Scientist: The target is an archaeal beta-lactamase-related domain-containing protein, with this sequence: MEYNITDWDSISIQFSKMFENLGDINLTEEYISYSSYKPYVATGIMLTKKGQLIASMPLHNVDSYFEQVIFDSNLKSIRLIGEKFDYTYTIPSVILQLRRI

The starting nanobody, numbered sequentially rather than by an antibody scheme, is: QVQLVESGGGLVQAGGSLRLSCAASGFTSPILAMAWYRQAPGKQRELVAAIDRFGSTLYADFVKGRFTISRGNAKNTVYLQMNSLSVEDTAVYYCATEVLDRGGDRYLYWGQGTQVTVSS

Computed backbone of the complex, before any changes:
């Protein structure tokens, strides 16, 4: 599933489906975020409507702007692509085990 | 009003322990990370430990293994458990909070600091 950043509503819906029951999800008009449950491995991802990625340890982040979002067909990873930027967040396998198939 | 309140500093003998606390309040924008920095007289302020909004942690090489950063049950509270303290740890310890504003810019807010003094 591939989306342009301008389709924020669709990105928010797919983001919510991807992380459903895998942690705490926060969906707002300006940003969406996921944080894993304690006591699982600490991980997460936050996206802004302006196209910023905030991943692990933001204090020293380089500004990373994306225009395109690609969800894996099994919703195990999300790929963010911009002009000089290509980043993939993958759900840790120990967290994926919380899904029931 | 944005406010960072540090506590838990004081005088301790070498080998002892202290627990620092920082409570952040008045933030309407998302907090991305909270951190502890320190500054000894005549030295540059340096990162000690950080914890991001996802719970991931980072430690400076000089404190790894002796200090532990953690979040409290209360929202936007962070602790620094400091064990095996030495005189080289004497400094003012500052809480810092990275926040994402509505324009998408990142800002680092600072507390007033709490003094930690380690005596031999």
């Amino acid at each position: 599933m591939e989306y342009n950043i301008t389709d924020w509503d669709s990105i928010s819906i797919q983001f919510s489906k991807m992380f459903e029951n895998l942690g705490d999800i926060n969906l707002t008009e300006e940003y969406i975020s996921y944080s894993s449950y304690k006591p699982y491995v600490a991980t997460g991802i936050m996206l802004t409507k302006k196209g910023q990625l905030i991943a692990s340890m933001p204090l020293h982040n380089v500004d990373s702007y994306f225009e395109q979002v690609i969800f894996d067909s099994n919703l195990k990873s999300i790929r963010l692509i911009g002009e000089k930027f290509d980043y993939t967040y993958t759900i840790p396998s120990v967290i994926l085990q919380l899904r029931r198939i | 009003q944005v406010q960072l309140v540090e506590s838990g500093g004081g005088l301790v003998q070498a080998g002892g322990s202290l627990r620092l606390s920082c409570a952040a309040s008045g933030f309407t924008s998302p907090i991305l990370a909270m951190a502890w920095y320190r500054q000894a007289p005549g030295k540059q302020r340096e990162l000690v430990a950080a914890i991001d909004r996802f719970g991931s942690t980072l430690y400076a090489d000089f404190v790894k293994g002796r200090f532990t950063i953690s979040r409290g049950n209360a929202k936007n509270t962070v602790y620094l458990q400091m064990n095996s303290l030495s005189v080289e740890d004497t400094a003012v310890y500052y809480c810092a909070t990275e926040v994402l504003d509505r324009g998408g810019d990142r800002y680092l807010y600072w507390g007033q600091g709490t003094q930690v003094t380690v005596s031999s």

All structures and outcomes here are computed predictions, untested by experiment.

The first design is R53M + G103A + G104L. Binder R53 rests on target M46, G103 grazes target K50, and the G104 backbone hydrogen-bonds to target Q52. What happens?

Colleague: It is predicted to bind better and becomes the incumbent, on which the next changes are made. M53 stays on target M46, while target K50 gains a backbone hydrogen bond from A103 and a salt bridge from binder D105. L104 keeps the backbone bond and lies against target E30 and K50. A better-seated CDR3 loop probably helps, though no single change can be credited.

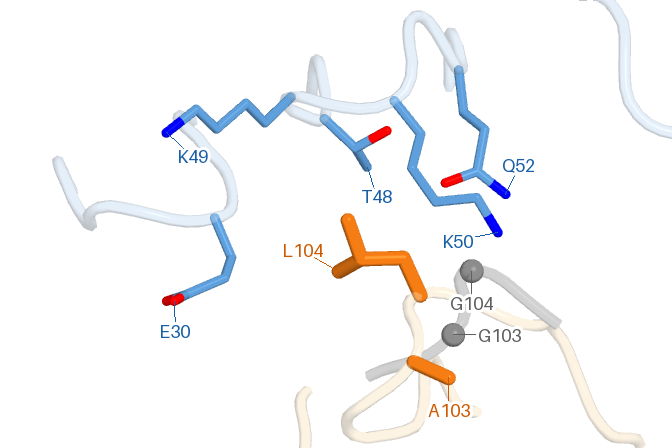
G104L and G103A near target E30, K50 and Q52, with old side chains gray, new ones orange and target residues blue. Dashes in these pictures mark polar contacts in a single prediction; some don't hold up in repeat predictions, and the text doesn't count them.

Scientist: Next is A33V + S56L + L104R. Binder A33 contacts target P58 and L59, binder S56 skims target A42 and M57, and L104 holds target E30, K50 and Q52.

Colleague: Predicted binding is far worse. V33 keeps its partners and L56 reaches target A42 and S56, but R104 finds no stable contact, and the D105 salt bridge goes. Placing a positive charge beside target K50 may unseat the loop.

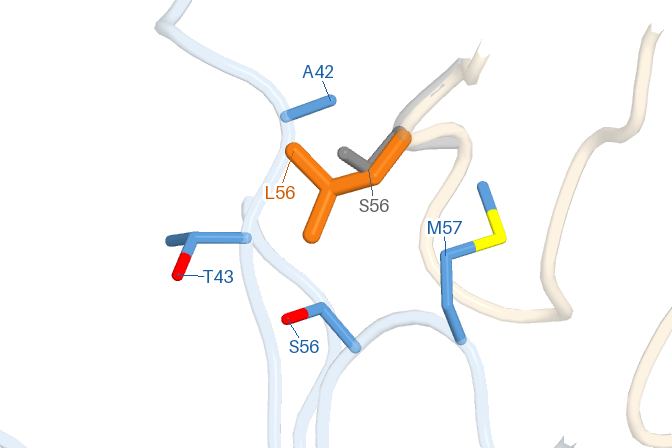
S56L near target A42, T43, S56 and M57.

Scientist: What about M53R + E98G? Binder M53 sits on target M46, while E98 lies against target P58 and L59, hydrogen-bonding to the latter's backbone.

Colleague: That design is predicted to bind far worse, and it cannot be placed reliably on the target. The starting design accommodates R53, so I suspect the glycine, which removes a side chain and may loosen the base of CDR3.

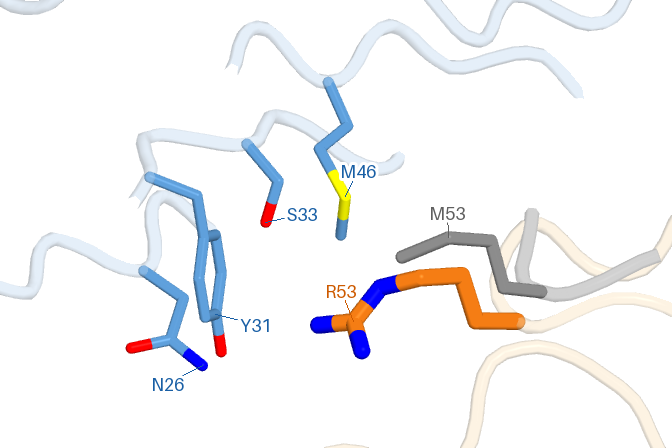
M53R near target Y31, S33 and M46.

Scientist: And L58K + E98G? Binder L58 leans on target M57, and E98 again starts on target P58 and L59.

Colleague: This too comes out far worse in predicted binding, with no trustworthy bound arrangement. Sharing E98G with the previous design strengthens the suspicion, but neither isolates it.

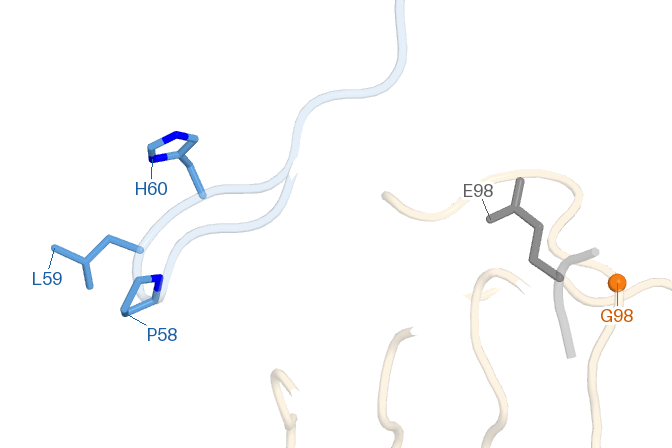
E98G near target P58, L59 and H60.

Scientist: Consider D52N + T57I + V99T. Binder D52 contacts target M57, T57 only brushes it, and V99 has no regular partner.

Colleague: Predicted binding is about the same, so the incumbent stays. N52 hydrogen-bonds to target S56, and binder S56 to target N61, while binder L32 and A33 lose their hold around target P58. The gains and losses may cancel.

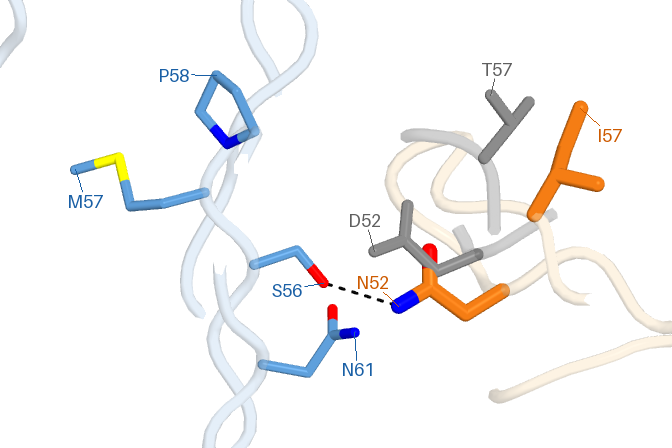
D52N and T57I near target S56, M57, P58 and N61.

Scientist: How does L32M do alone? That CDR1 leucine sits against target I54 and P58.

Colleague: It is predicted to bind worse. M32 retains only target I54, and binder L104 slips off target E30. Both side chains are hydrophobic, so leucine's branched shape probably fits here better than flexible methionine.

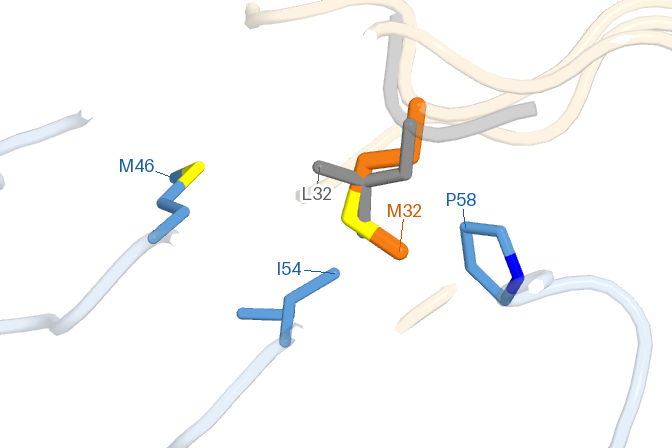
L32M near target M46, I54 and P58.

Scientist: Now P30L + S56V. Binder P30, in CDR1, touches target Y31, and binder S56, in CDR2, just reaches target A42 and M57.

Colleague: The pair is predicted to bind better, and both changes enter the incumbent. L30 spans target Y31 and M46, while V56 settles against target A42 and S56, although binder L32 leaves target P58. Each new side chain offers more nonpolar surface to bury, so either or both could be responsible.

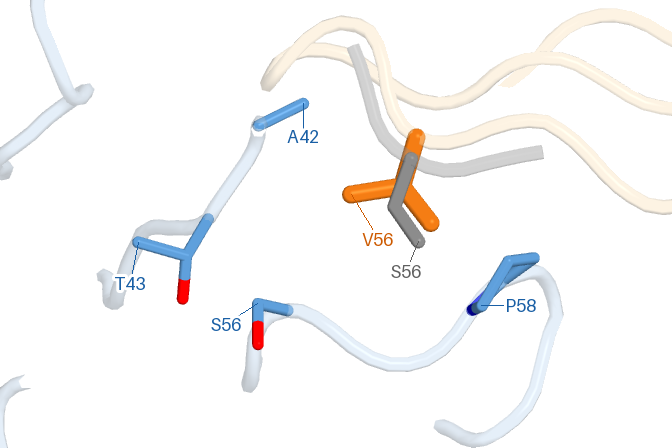
S56V near target A42, T43, S56 and P58.

Scientist: What of A50R + D52N + E98R? All start with faint contacts: binder A50 with target L59, D52 with target A55 through P58, and E98 now with target N61.

Colleague: There is little difference in predicted binding, and the incumbent stands. R50 grazes target N61, N52 hydrogen-bonds to target S56, R98 has no lasting partner, and binder L30 loses target M46. So glutamate at binder position 98 looks dispensable here, and any harm from glycine may come from flexibility.

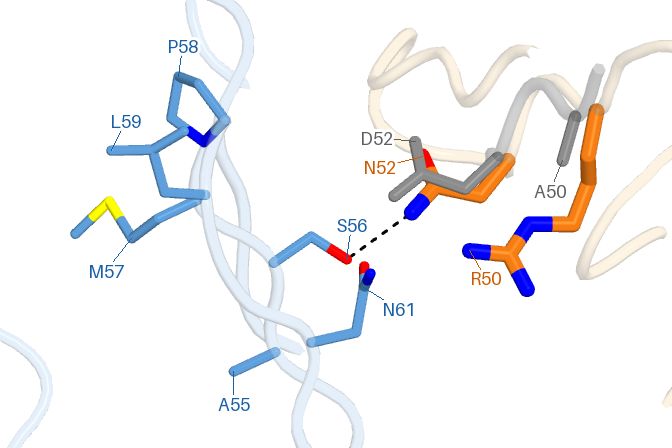
D52N and A50R near target S56, M57, L59 and N61.

Scientist: Then comes L100Q + A103Y + D105Y. Binder L100 lightly meets target M46, T48 and Q52. The A103 backbone bond and the D105 salt bridge both go to target K50.

Colleague: It is predicted to bind far worse, with no dependable placement from which to read contacts. Tyrosine cannot replace aspartate's charge, the added rings may crowd the loop, and glutamine may suit target M46 poorly. Any of these could contribute.

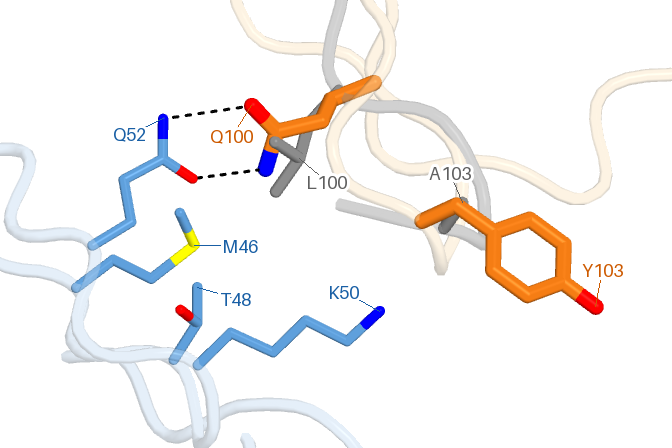
L100Q and A103Y near target M46, T48, K50 and Q52.

Scientist: And L58N + R106L + Y107N? Binder L58 now rests on target P58, R106 forms a salt bridge with target D63, and Y107 makes no consistent target contact.

Colleague: Predicted binding is much worse. Neither asparagine engages the target, and L106 only skims target Q52 and H60. The lost charge pair is a plausible cause, though Y107 might also support the loop internally.

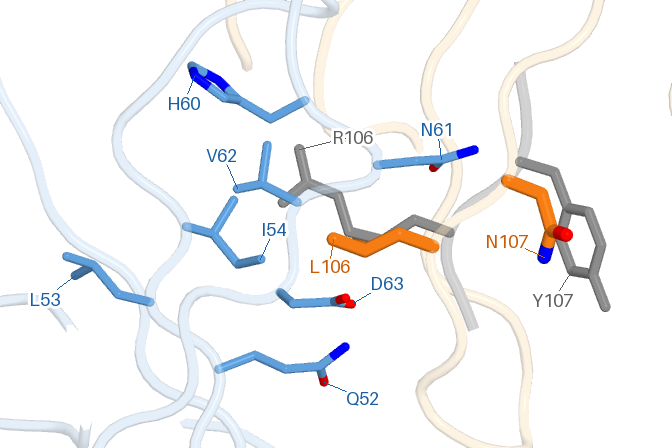
R106L and Y107N near target Q52, H60 and D63.

Scientist: Take L30P + F54V + G55F. Binder L30 covers target Y31 and M46, and G55 brushes target A42. F54 nestles among target Y34, S35, T43 through I45, and I54 through S56.

Colleague: This one is predicted to bind far worse, and its position on the target is uncertain. Valine probably cannot fill the space the aromatic ring occupies, and phenylalanine at 55 may clash or strain the CDR2 turn. Their effects cannot be separated from the return to proline.

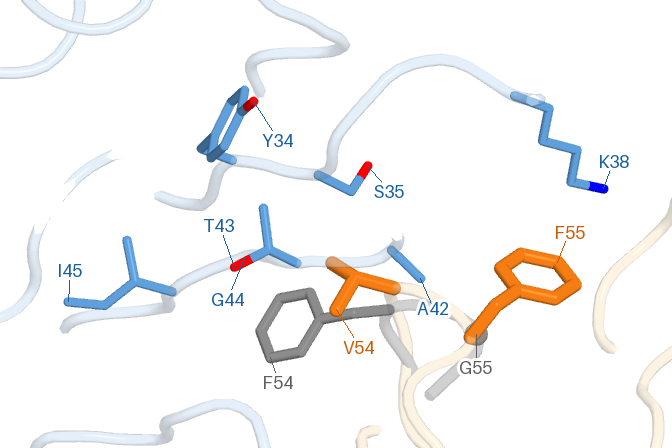
F54V and G55F near target Y34, S35, A42, T43, G44 and I45.

Scientist: What does V56S + A103R + R106S do? Binder V56 contacts target A42 and S56, the A103 backbone bonds to target K50, and R106 pairs with target D63.

Colleague: The prediction is far worse binding, without a credible complex. The design gives up nonpolar surface and the charge facing target D63, and adds a positive charge near target K50, so several penalties may combine.

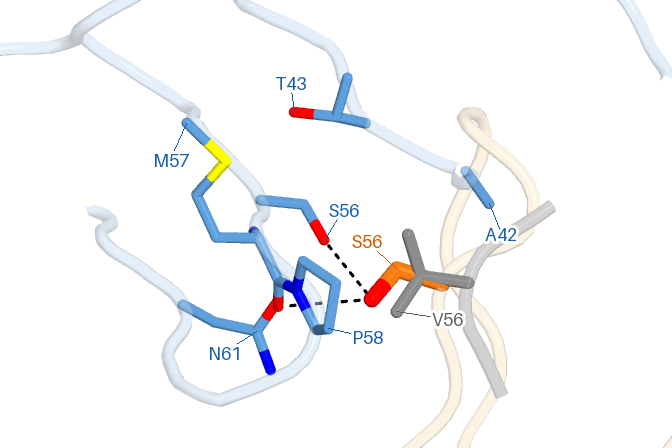
V56S near target A42, T43, S56 and M57.

Scientist: And D52N by itself? The binder's aspartate sits loosely along target A55 through P58.

Colleague: Predicted binding is essentially unchanged, so D52 stays. N52 lies against target M57, and binder F54 picks up target M46. As the other designs with this change suggest, the negative charge seems unimportant here.

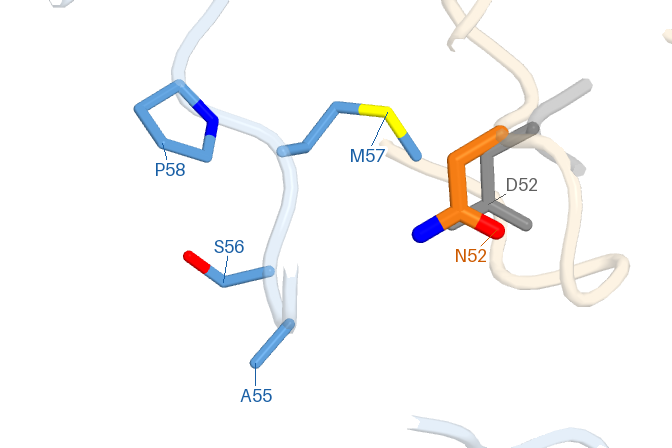
D52N near target A55, S56, M57 and P58.

Scientist: Next, M53D + G55L + L100T. Binder M53 lies on target M46, G55 grazes target A42, and L100 skims target M46, T48 and Q52.

Colleague: It is predicted to bind far worse, and no reliable arrangement emerges. I infer that target M46 prefers nonpolar neighbors to aspartate and threonine. This is also another design with bulk at binder position 55, where the turn may need glycine.

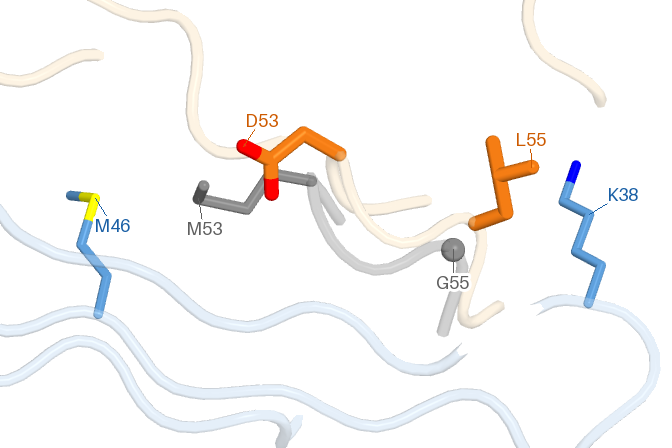
M53D and G55L near target K38 and M46, with the variant overlaid on the incumbent's pose.

Scientist: How about T57L + L104S + R106Y? Binder T57 has no stable partner, and R106 pairs with target D63. L104 lies against target E30, T48 and K50, with backbone bonds to target K50 and Q52.

Colleague: Worse binding is predicted. L57 stays unengaged, and S104 keeps contact with target K50 and the Q52 bond but loses E30 and T48. Y106 trades the salt bridge for contact with target Q52, I54 and V62, which apparently does not make up for the losses.

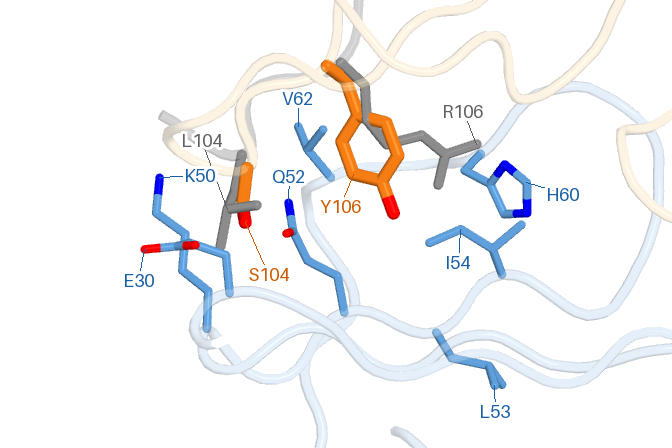
R106Y and L104S near target E30, K50, Q52, I54 and V62.

Scientist: What happens with L58N alone? The binder's leucine rests on target P58.

Colleague: That design is predicted to bind better and takes over as the incumbent. N58 has no persistent target contact, but binder D52 gains a hydrogen bond to target S56. CDR2 may settle differently, though the contacts do not fully explain the gain. It also points to R106L or Y107N as the trouble in the earlier design containing L58N.

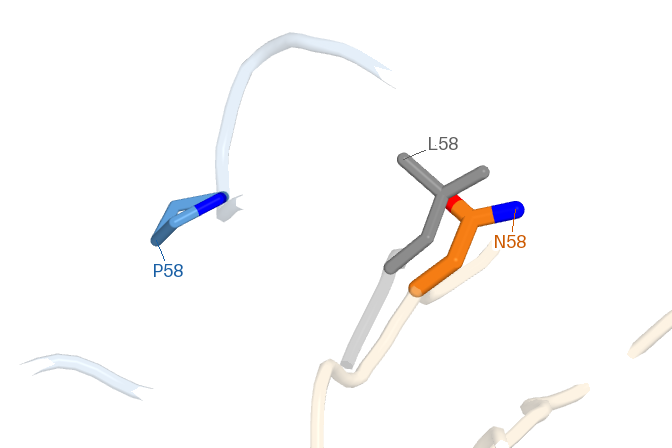
L58N near target P58.

Scientist: Now V56E. The binder's valine sits against target A42, S56 and M57.

Colleague: With glutamate, it is predicted to bind worse. E56 touches target A42 and T43 but leaves S56 and M57. Binder D52 loses its hydrogen bond, although it gains contact with target M57, and binder A33 with target P58. This spot seems to prefer a compact nonpolar side chain to a long charged one.

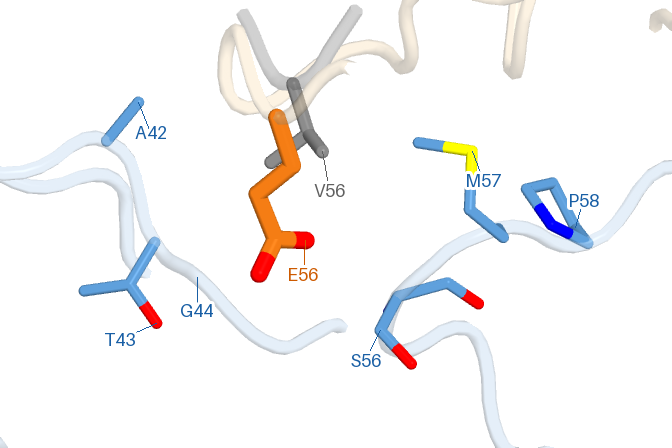
V56E near target A42, T43, S56 and M57.

Scientist: And M53I + A103G + L104G? Binder M53 contacts target M46, and the A103 backbone bonds to target K50. L104 covers target E30, T48 and K50, and bonds to Q52.

Colleague: Predicted binding is far worse. I53 still meets target M46 and G103 keeps the backbone bond, but G104 hardly reaches target K50 and Q52. Despite some new contacts elsewhere, binder R106 loses its salt bridge. The glycines probably cost CDR3 both buried surface and rigidity.

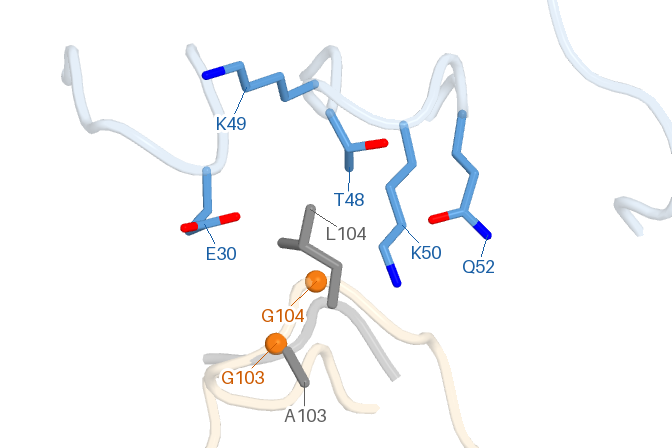
L104G and A103G near target E30, T48, K50 and Q52.

Scientist: Which design is best overall?

Colleague: The incumbent carrying P30L + R53M + S56V + L58N + G103A + G104L. It is predicted to bind far better than the start, with moderate confidence in the modelled interface. Its sequence is: QVQLVESGGGLVQAGGSLRLSCAASGFTSLILAMAWYRQAPGKQRELVAAIDMFGVTNYADFVKGRFTISRGNAKNTVYLQMNSLSVEDTAVYYCATEVLDRALDRYLYWGQGTQVTVSS

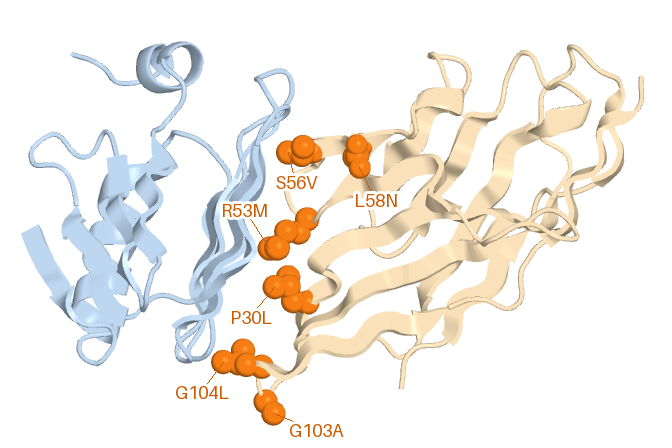
The whole final complex, with the target pale blue, the binder pale orange and side chains that differ from the start as orange spheres.

Scientist: So what does this target want from a binder?

Colleague: The predictions favor a nonpolar center. Binder F54 places an aromatic ring among target Y34, G44, I45 and A55, while L30, M53 and L100 gather around target M46. Leucine at binder position 32 suits target I54, and compact valine at 56 suits target A42, S56 and M57. At binder position 58, asparagine is favored over leucine even without direct contact, and 52 accepts aspartate or asparagine.

In CDR3, they favor backbone hydrogen bonds from A103 and L104 to target K50 and Q52, the L104 side chain across target E30, T48 and K50, and a positive R106 facing target D63.

The clearest changes to avoid are L32M and V56E, each predicted to bind worse alone. Less certainly, because they come only in combinations, the predictions disfavor shrinking binder F54, enlarging G55 or A103, putting glycine at 98, making M53 or L100 polar, and replacing L104 or R106.